The target is a DUF6922 domain-containing protein from Flavobacteriaceae.

Target sequence: MKKTVNILEKIPNYVFWDLDVTKLNIHKDSDVIISRILMFSDFSNYSDNILFLESLYTEETIKRVIIASTERISDEICSLTSKRYNTPIKSKFNKYVYL

Starting nanobody, numbered sequentially along the chain: QVQLVESGGGVVQPGRSLRLSCAASGSISGILAIGWYRQAPGKQRELVASIIIAEDGTNYADSVKGRFTISRDNSKNTMYLQMNSLKPEDTAVYYCYALELLSPSRSSLRPYLYWGQGTQVTVSS

The predicted pose of the binder on its target:
């Protein structure tokens, strides 16, 4: 039997700590996956994590998801992503808009 | 460690079709996603289509949905991009890519992308 490596099995478990990863689909659940990877991002890992997301999803999809997300994505990551895509993104905490 | 070779580019009139191929060789067992980027003159490289290997799920840029189809033949380690109803806006160098995660950790996913050399697609009347 040929074993196919599931990309979700490679992502550290703490990103989806409250979810059944076996029920997630990278294609169908892009909003959850993008939001959670960004929620667990900081200055030290953002470059790698955003490159990972961009290798799977279009910039347009990533923008749409982070703008609409209710996850607790830090102001730092919202600011970095706003600058990267030249797109305003509201703070998830205090309604500040980043540019 | 992974080598990607594209083929199938060319010059075509608007409304015509092309089929791009990307043959992969080397240590491919760790590849998690494959797909196509394109870069038009003076523009940044953009994702056109991708396949997530384990779920065989596909993603497309909005500008190509309904016109382009990505597929693969696992027996030949080859992926394809069928490009129908081509427009002048599709003119670009098309690159196949393959995604691997290099020992992901709590601090970083560590993505690595292998790239082909690119194939030119020109759509003009």
């Amino acid at each position: 039997m040929k074993k196919t490596v599931n990309i979700l099995e490679k992502i550290p478990n703490y990103v989806f700590w409250d979810l059944d990863v076996t029920k997630l689909n990278i294609h169908k659940d892009s909003d959850v996956i993008i939001s959670r990877i960004l929620m667990f991002s900081d200055f030290s890992n953002y470059s790698d994590n955003i490159l990972f997301l961009e290798s799977l999803y279009t910039e347009e999809t990533i923008k749409r998801v982070i703008i609409a997300s209710t996850e607790r994505i830090s102001d730092e990551i919202c600011s970095l992503t706003s600058k990267r895509y030249n797109t305003p993104i509201k703070s998830k905490f205090n309604k500040y808009v980043y540019l | 460690q992974v080598q990607l070779v594209e083929s199938g580019g060319g010059v075509v009139q608007p409304g015509r079709s092309l089929r791009l191929s990307c043959a992969a060789s080397g240590s491919i067992s760790g590849i998690l996603a494959i797909g196509w980027y394109r870069q038009a003159p003076g523009k940044q490289r953009e994702l056109v289509a991708s396949i997530i290997i384990a779920e065989d799920g596909t993603n497309y840029a909005d500008s190509v949905k309904g016109r382009f189809t990505i597929s693969r033949d696992n027996s030949k380690n080859t992926m394809y991009l069928q490009m129908n109803s081509l427009k002048p806006e599709d003119t670009a160098v098309y690159y196949c890519y393959a995604l691997e995660l290099l020992s992901p950790s709590r601090s970083s996913l560590r993505p690595y992308l292998y790239w082909g050399q690119g194939t030119q697609v020109t759509v003009s009347s």

All structures and effects on binding described here are computed estimates, untested by experiment.

Relative to the starting design, would P104G be expected to raise or lower binding? Raise it, most likely. The proline, in the binder's CDR3, rests against target K10, whereas glycine keeps no steady contact. Elsewhere, binder R106 lets go of target Y14, binder S107 moves its backbone hydrogen bond from target N45 to Y14, and binder N59 settles against target H27. Glycine's flexibility may let the loop seat itself better. This candidate becomes the current lead.

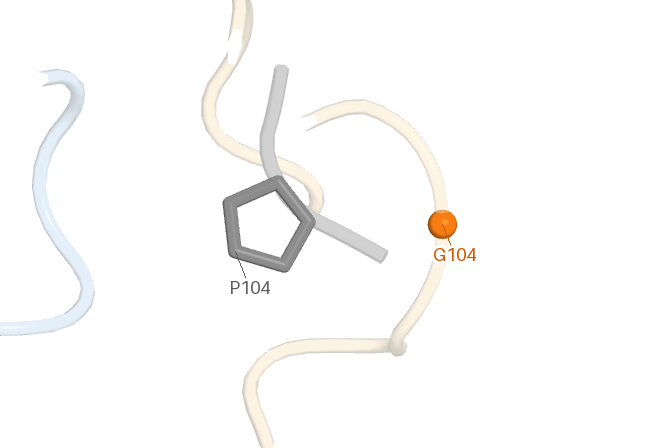
P104G, with the old binder laid onto the new pose, the old side chain gray and the new residue orange; target residues, blue in other close-ups, are too distant to draw. Here and below, any dashes link polar atoms that lie close in one sampled model; the text goes by what most predictions agree on, which may be fewer bonds.

Does L113F make the current lead a weaker binder? Yes, far weaker by prediction. This CDR3 leucine lies against L51 and S55 on a target helix, and with phenylalanine the model cannot place the binder reliably. A broad, rigid ring may not fit where leucine does, so leucine stays.

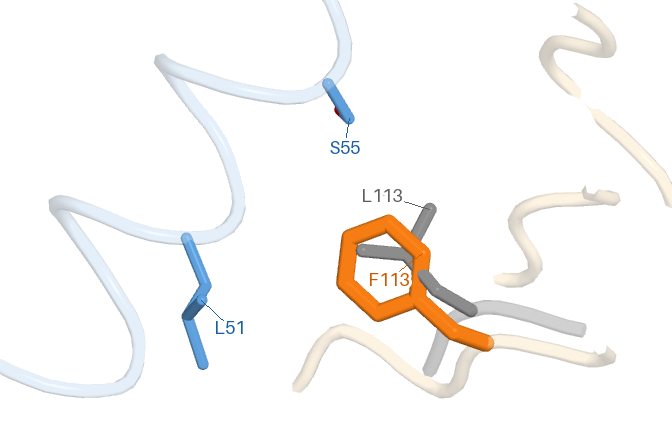
L113F beside target L51 and S55.

Is the N59Y candidate a better binder than the current lead? No, they are predicted to be on par. In CDR2, the asparagine touches target H27 and hydrogen-bonds to the backbone of target L56. Tyrosine gives up that bond but keeps H27, lies against target Y57 and T58, and hydrogen-bonds to target T58 and T61. Meanwhile, binder L47 loses touch with target T58. The gains and losses may cancel, and the mutation is left behind.

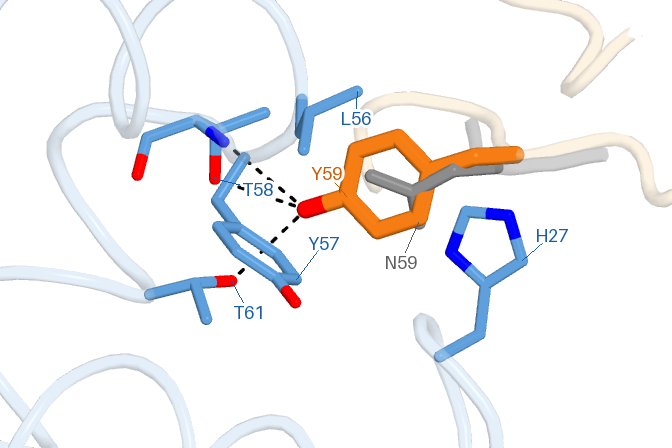
N59Y among target H27, L56, Y57, T58 and T61.

If L113G were built, would it beat the current lead? Probably not; it is expected to fall far short. Glycine removes the side chain that meets target L51 and S55, and no dependable complex emerges. Since removing bulk fares as poorly as adding it, leucine's packing seems to matter.

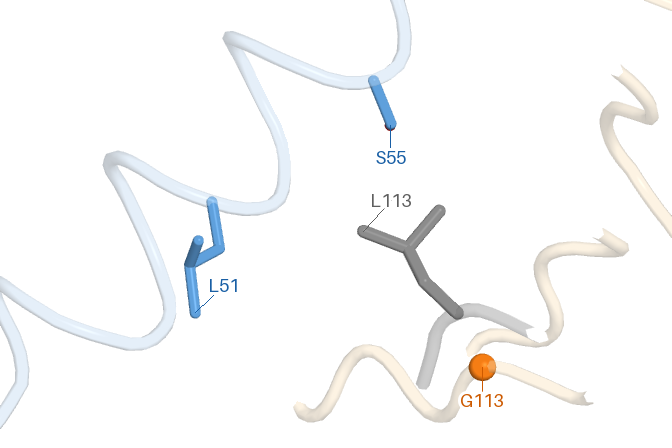
L113G beside target L51 and S55.

Would L113M bind more weakly than the current lead, or more strongly? Much more weakly, the model predicts. Methionine is hydrophobic and close to leucine in size, yet leucine's contacts with target L51 and S55 give way to an uncertain pose. The site may need a branched shape as well as a nonpolar surface.

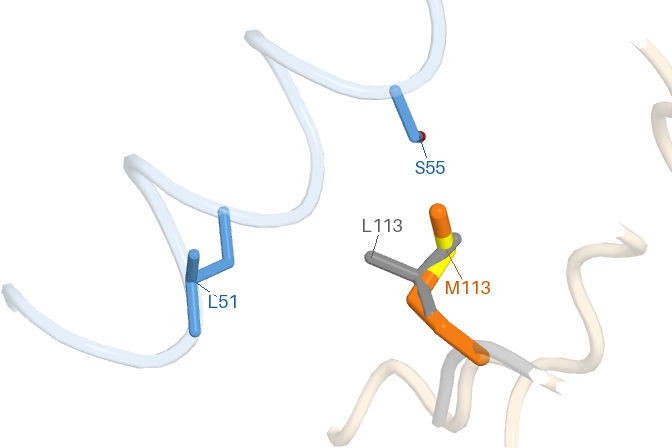
L113M beside target L51 and S55.

Is the T58L candidate a weaker or stronger partner for the target? Weaker, it appears from the prediction. The binder's threonine, in CDR2, only grazes target H27, and leucine does the same, so the contacts do not explain the drop. The threonine is kept.

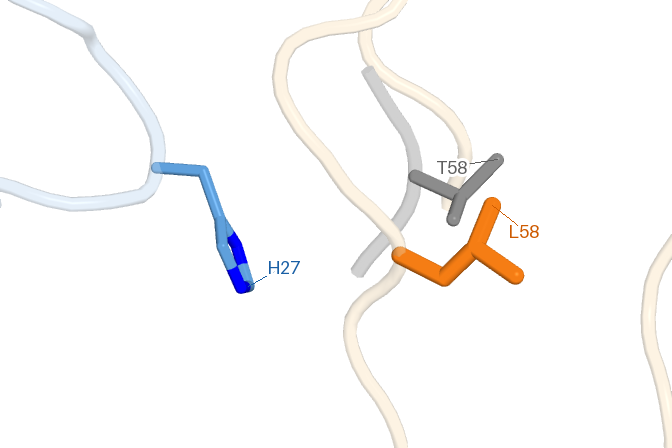
Binder mutation T58L near target H27.

Would L101K be expected to raise or lower binding? Lower it, and by a lot. This CDR3 leucine nestles against target K10 and F52, while the lysine candidate has no reliable placement. Lysine would bring a positive charge next to another lysine and into a nonpolar contact, which plausibly accounts for the loss.

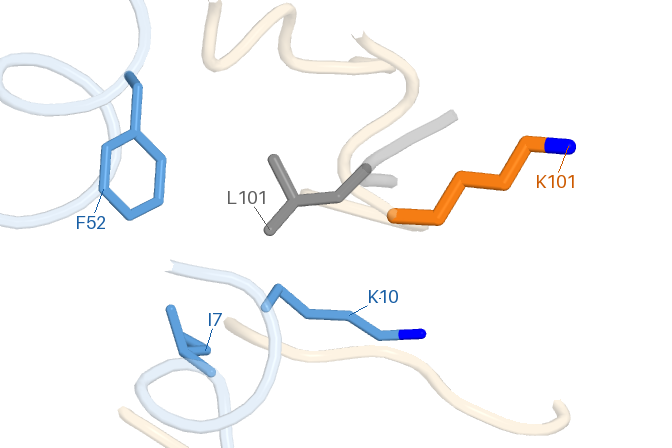
L101K with target I7, K10 and F52.

Does N59D weaken the binder? No, its predicted binding is about equivalent. Aspartate loses asparagine's contacts with target H27 and L56 and hydrogen-bonds to the backbone of target T58 instead, while binder S50 picks up a bond to the L56 backbone. As with tyrosine, this part of the interface seems able to trade one polar contact for another. The current lead keeps N59.

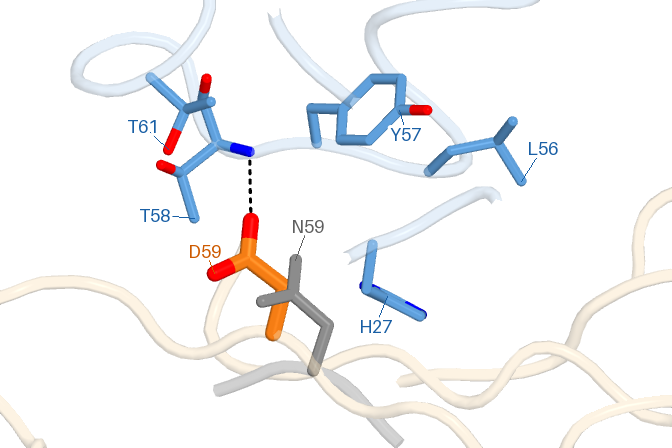
N59D among target H27, L56, Y57, T58 and T61.

Is the Y97N candidate a better binder than the current lead? No, it is predicted to be far poorer. At the base of CDR3, the tyrosine both leans on target S55 and hydrogen-bonds to its backbone. With asparagine, the model finds no trustworthy pose. Asparagine can form hydrogen bonds too, but it probably lacks the reach and the ring surface for this double job.

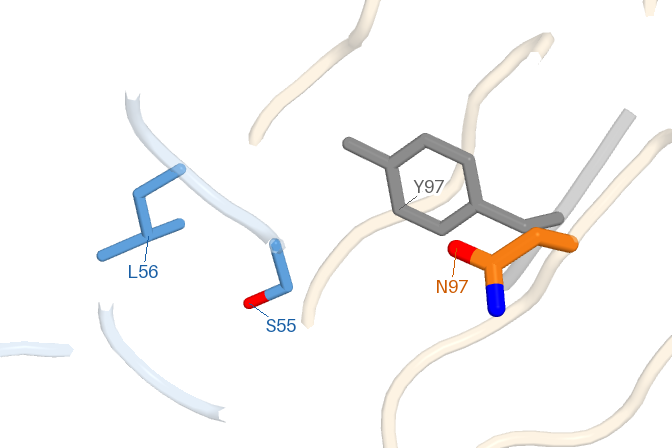
Y97N beside target S55 and L56.

If L101F were made, would it outdo the current lead? Probably not; the prediction is far worse. Leucine's fit against target K10 and F52 is again replaced by an unresolved binding mode. Phenylalanine is uncharged and hydrophobic, so those properties alone are evidently not enough, and its ring may be too bulky here.

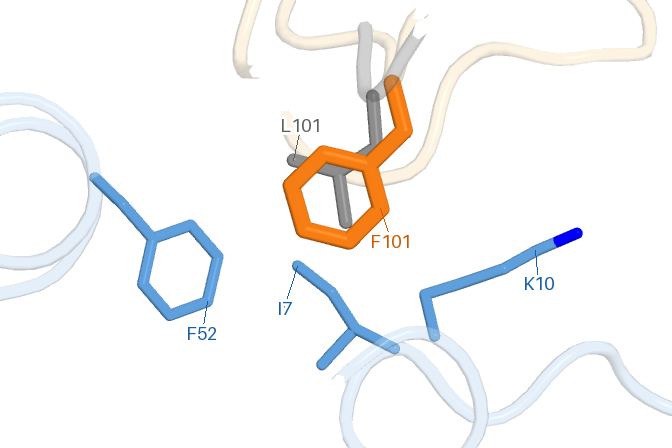
L101F with target I7, K10 and F52.

Would S50H bind more weakly or more strongly? More weakly, in the model. This CDR2 serine only brushes target H27, S55 and L56. Histidine presses against L56 and hydrogen-bonds to its backbone, and binder L32 gains contact with target K10, but binder N59 loses its own bond to L56. The larger side chain may be displacing a neighbor from a tight space. Serine stays, despite the contacts histidine adds.

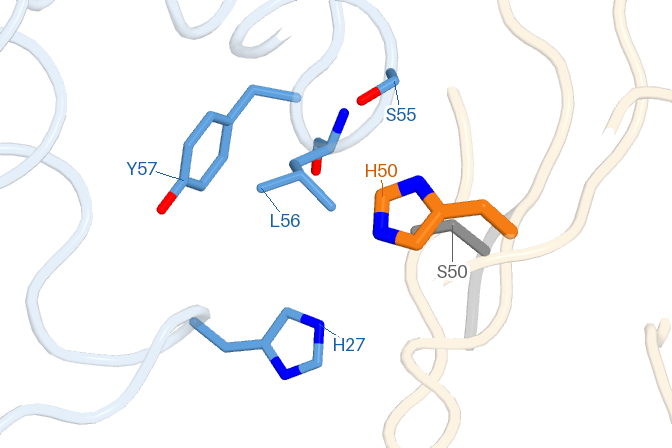
S50H among target H27, S55, L56 and Y57.

Is the S108E candidate a weaker or stronger partner? Apparently neither, as modeled. In the current lead, this CDR3 serine makes only glancing contact with target P12, and glutamate does no more, although binder L32 comes to rest on target K10. The negative charge seems to find no partner, and the mutation is not carried forward.

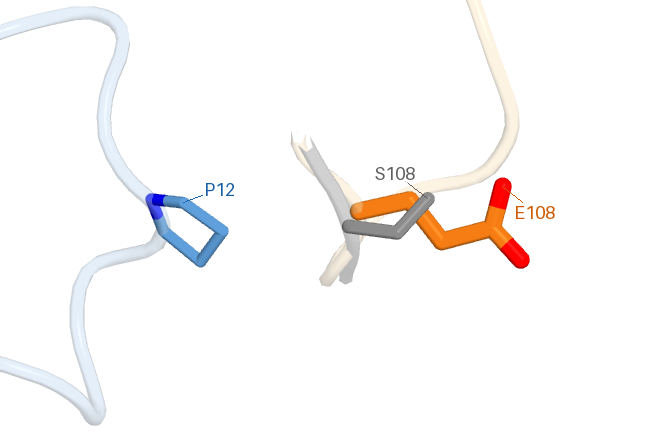
S108E near target P12.

Would L113Q be expected to raise or lower binding? Lower it sharply, most likely. Glutamine puts a polar amide where leucine meets target L51 and S55, and the binder's placement becomes unreliable. Together with phenylalanine, glycine and methionine, this suggests a site that needs leucine's size, shape and nonpolar character all at once.

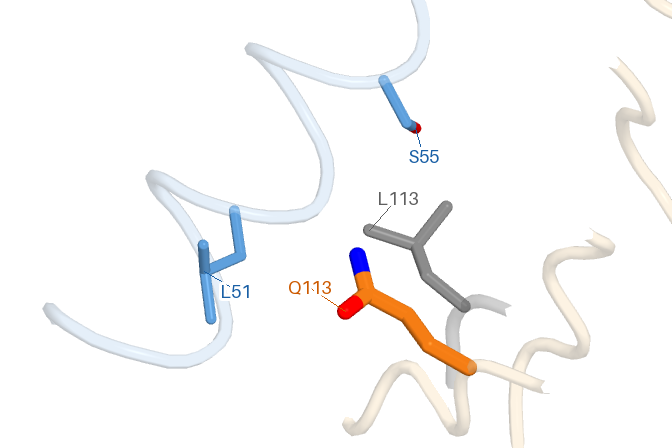
L113Q beside target L51 and S55.

Does S108R make a weaker binder? No, a stronger one, by prediction. Where serine merely skims target P12, arginine forms a salt bridge with target D48, lies along target N45 and hydrogen-bonds to the backbone of target S44. Binder L113 loses its contact with target S55 but keeps L51. Since the long, negative glutamate brings no gain, length combined with positive charge is the likely explanation. S108R joins P104G in the current lead.

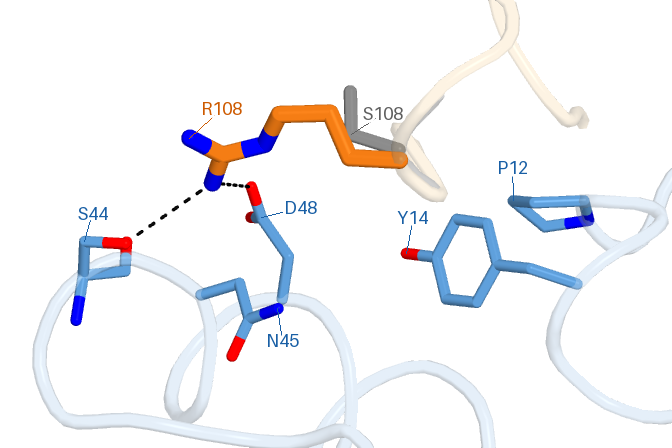
S108R with target P12, Y14, S44, N45 and D48.

Is the A33P candidate a better binder than the current lead? No, a much poorer one is predicted. This CDR1 alanine has only marginal contact with target L56, yet with proline the complex cannot be modeled with confidence. So light a contact hardly explains the loss. Proline restricts the backbone and lacks an amide hydrogen, so it may disturb the binder's own structure. Alanine remains.

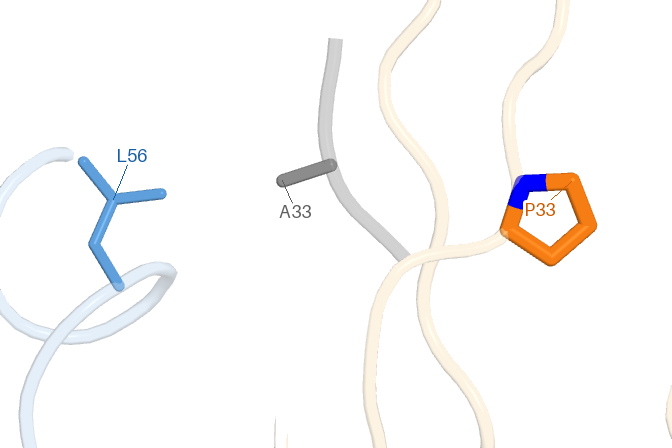
A33P near target L56, with the variant laid onto the earlier design's pose.

If L101I were built, would it beat the current lead? Most likely yes, the model says. Isoleucine preserves leucine's contacts with target K10 and F52 and also reaches target I7, though binder L109 slips away from target P12. Moving the branch closer to the backbone seems to suit this patch, without lysine's charge or phenylalanine's bulk. The mutation is kept.

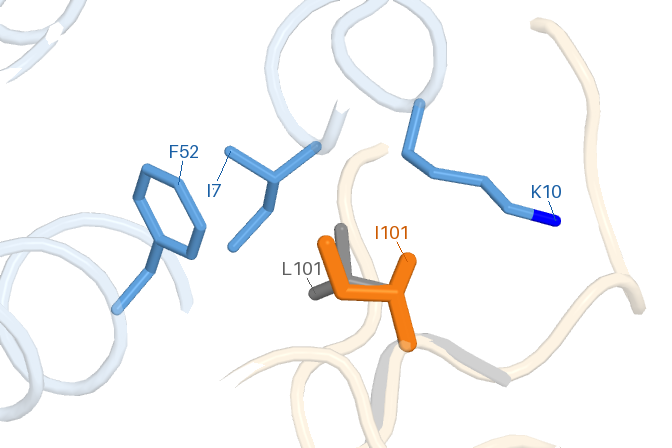
L101I with target I7, K10 and F52.

The best design overall is therefore P104G/S108R/L101I, which is predicted to bind far better than the starting nanobody and has a confidently modeled interface.

Its sequence: QVQLVESGGGVVQPGRSLRLSCAASGSISGILAIGWYRQAPGKQRELVASIIIAEDGTNYADSVKGRFTISRDNSKNTMYLQMNSLKPEDTAVYYCYALEILSGSRSRLRPYLYWGQGTQVTVSS

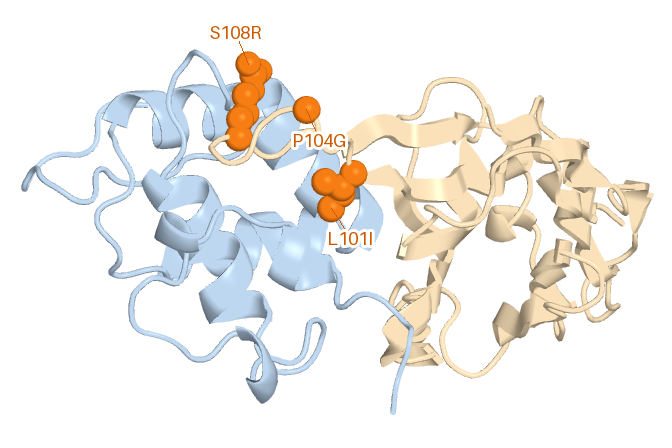
The whole final complex, with the target pale blue, the binder pale orange and the positions changed by P104G/S108R/L101I shown as orange spheres.

What, then, does this target want from a binder? The predictions favor closely fitted nonpolar side chains over its helical surface. Binder L99, I101, L109 and P111 gather around target F52, with I101 and L32 also covering target I7 and K10. Isoleucine does best of the residues tried at binder position 101, as does leucine at 113, against target L51. Binder Y97 appears to need its ring and hydroxyl at target S55.

Around that core, the predictions favor a long, positive side chain at binder position 108 to meet target D48, and a flexible glycine at 104. Binder Y37, L47, I52, E55 and S107 supply further contacts, untested by mutation here, while position 59 accepts asparagine, aspartate or tyrosine about equally.

They argue against charge or an aromatic ring at binder position 101, any of the tested replacements for L113, asparagine at 97 and proline at 33. They also favor keeping binder S50 and T58 over the larger histidine and leucine. Throughout, how well a side chain fits appears to matter more than how many contacts it adds.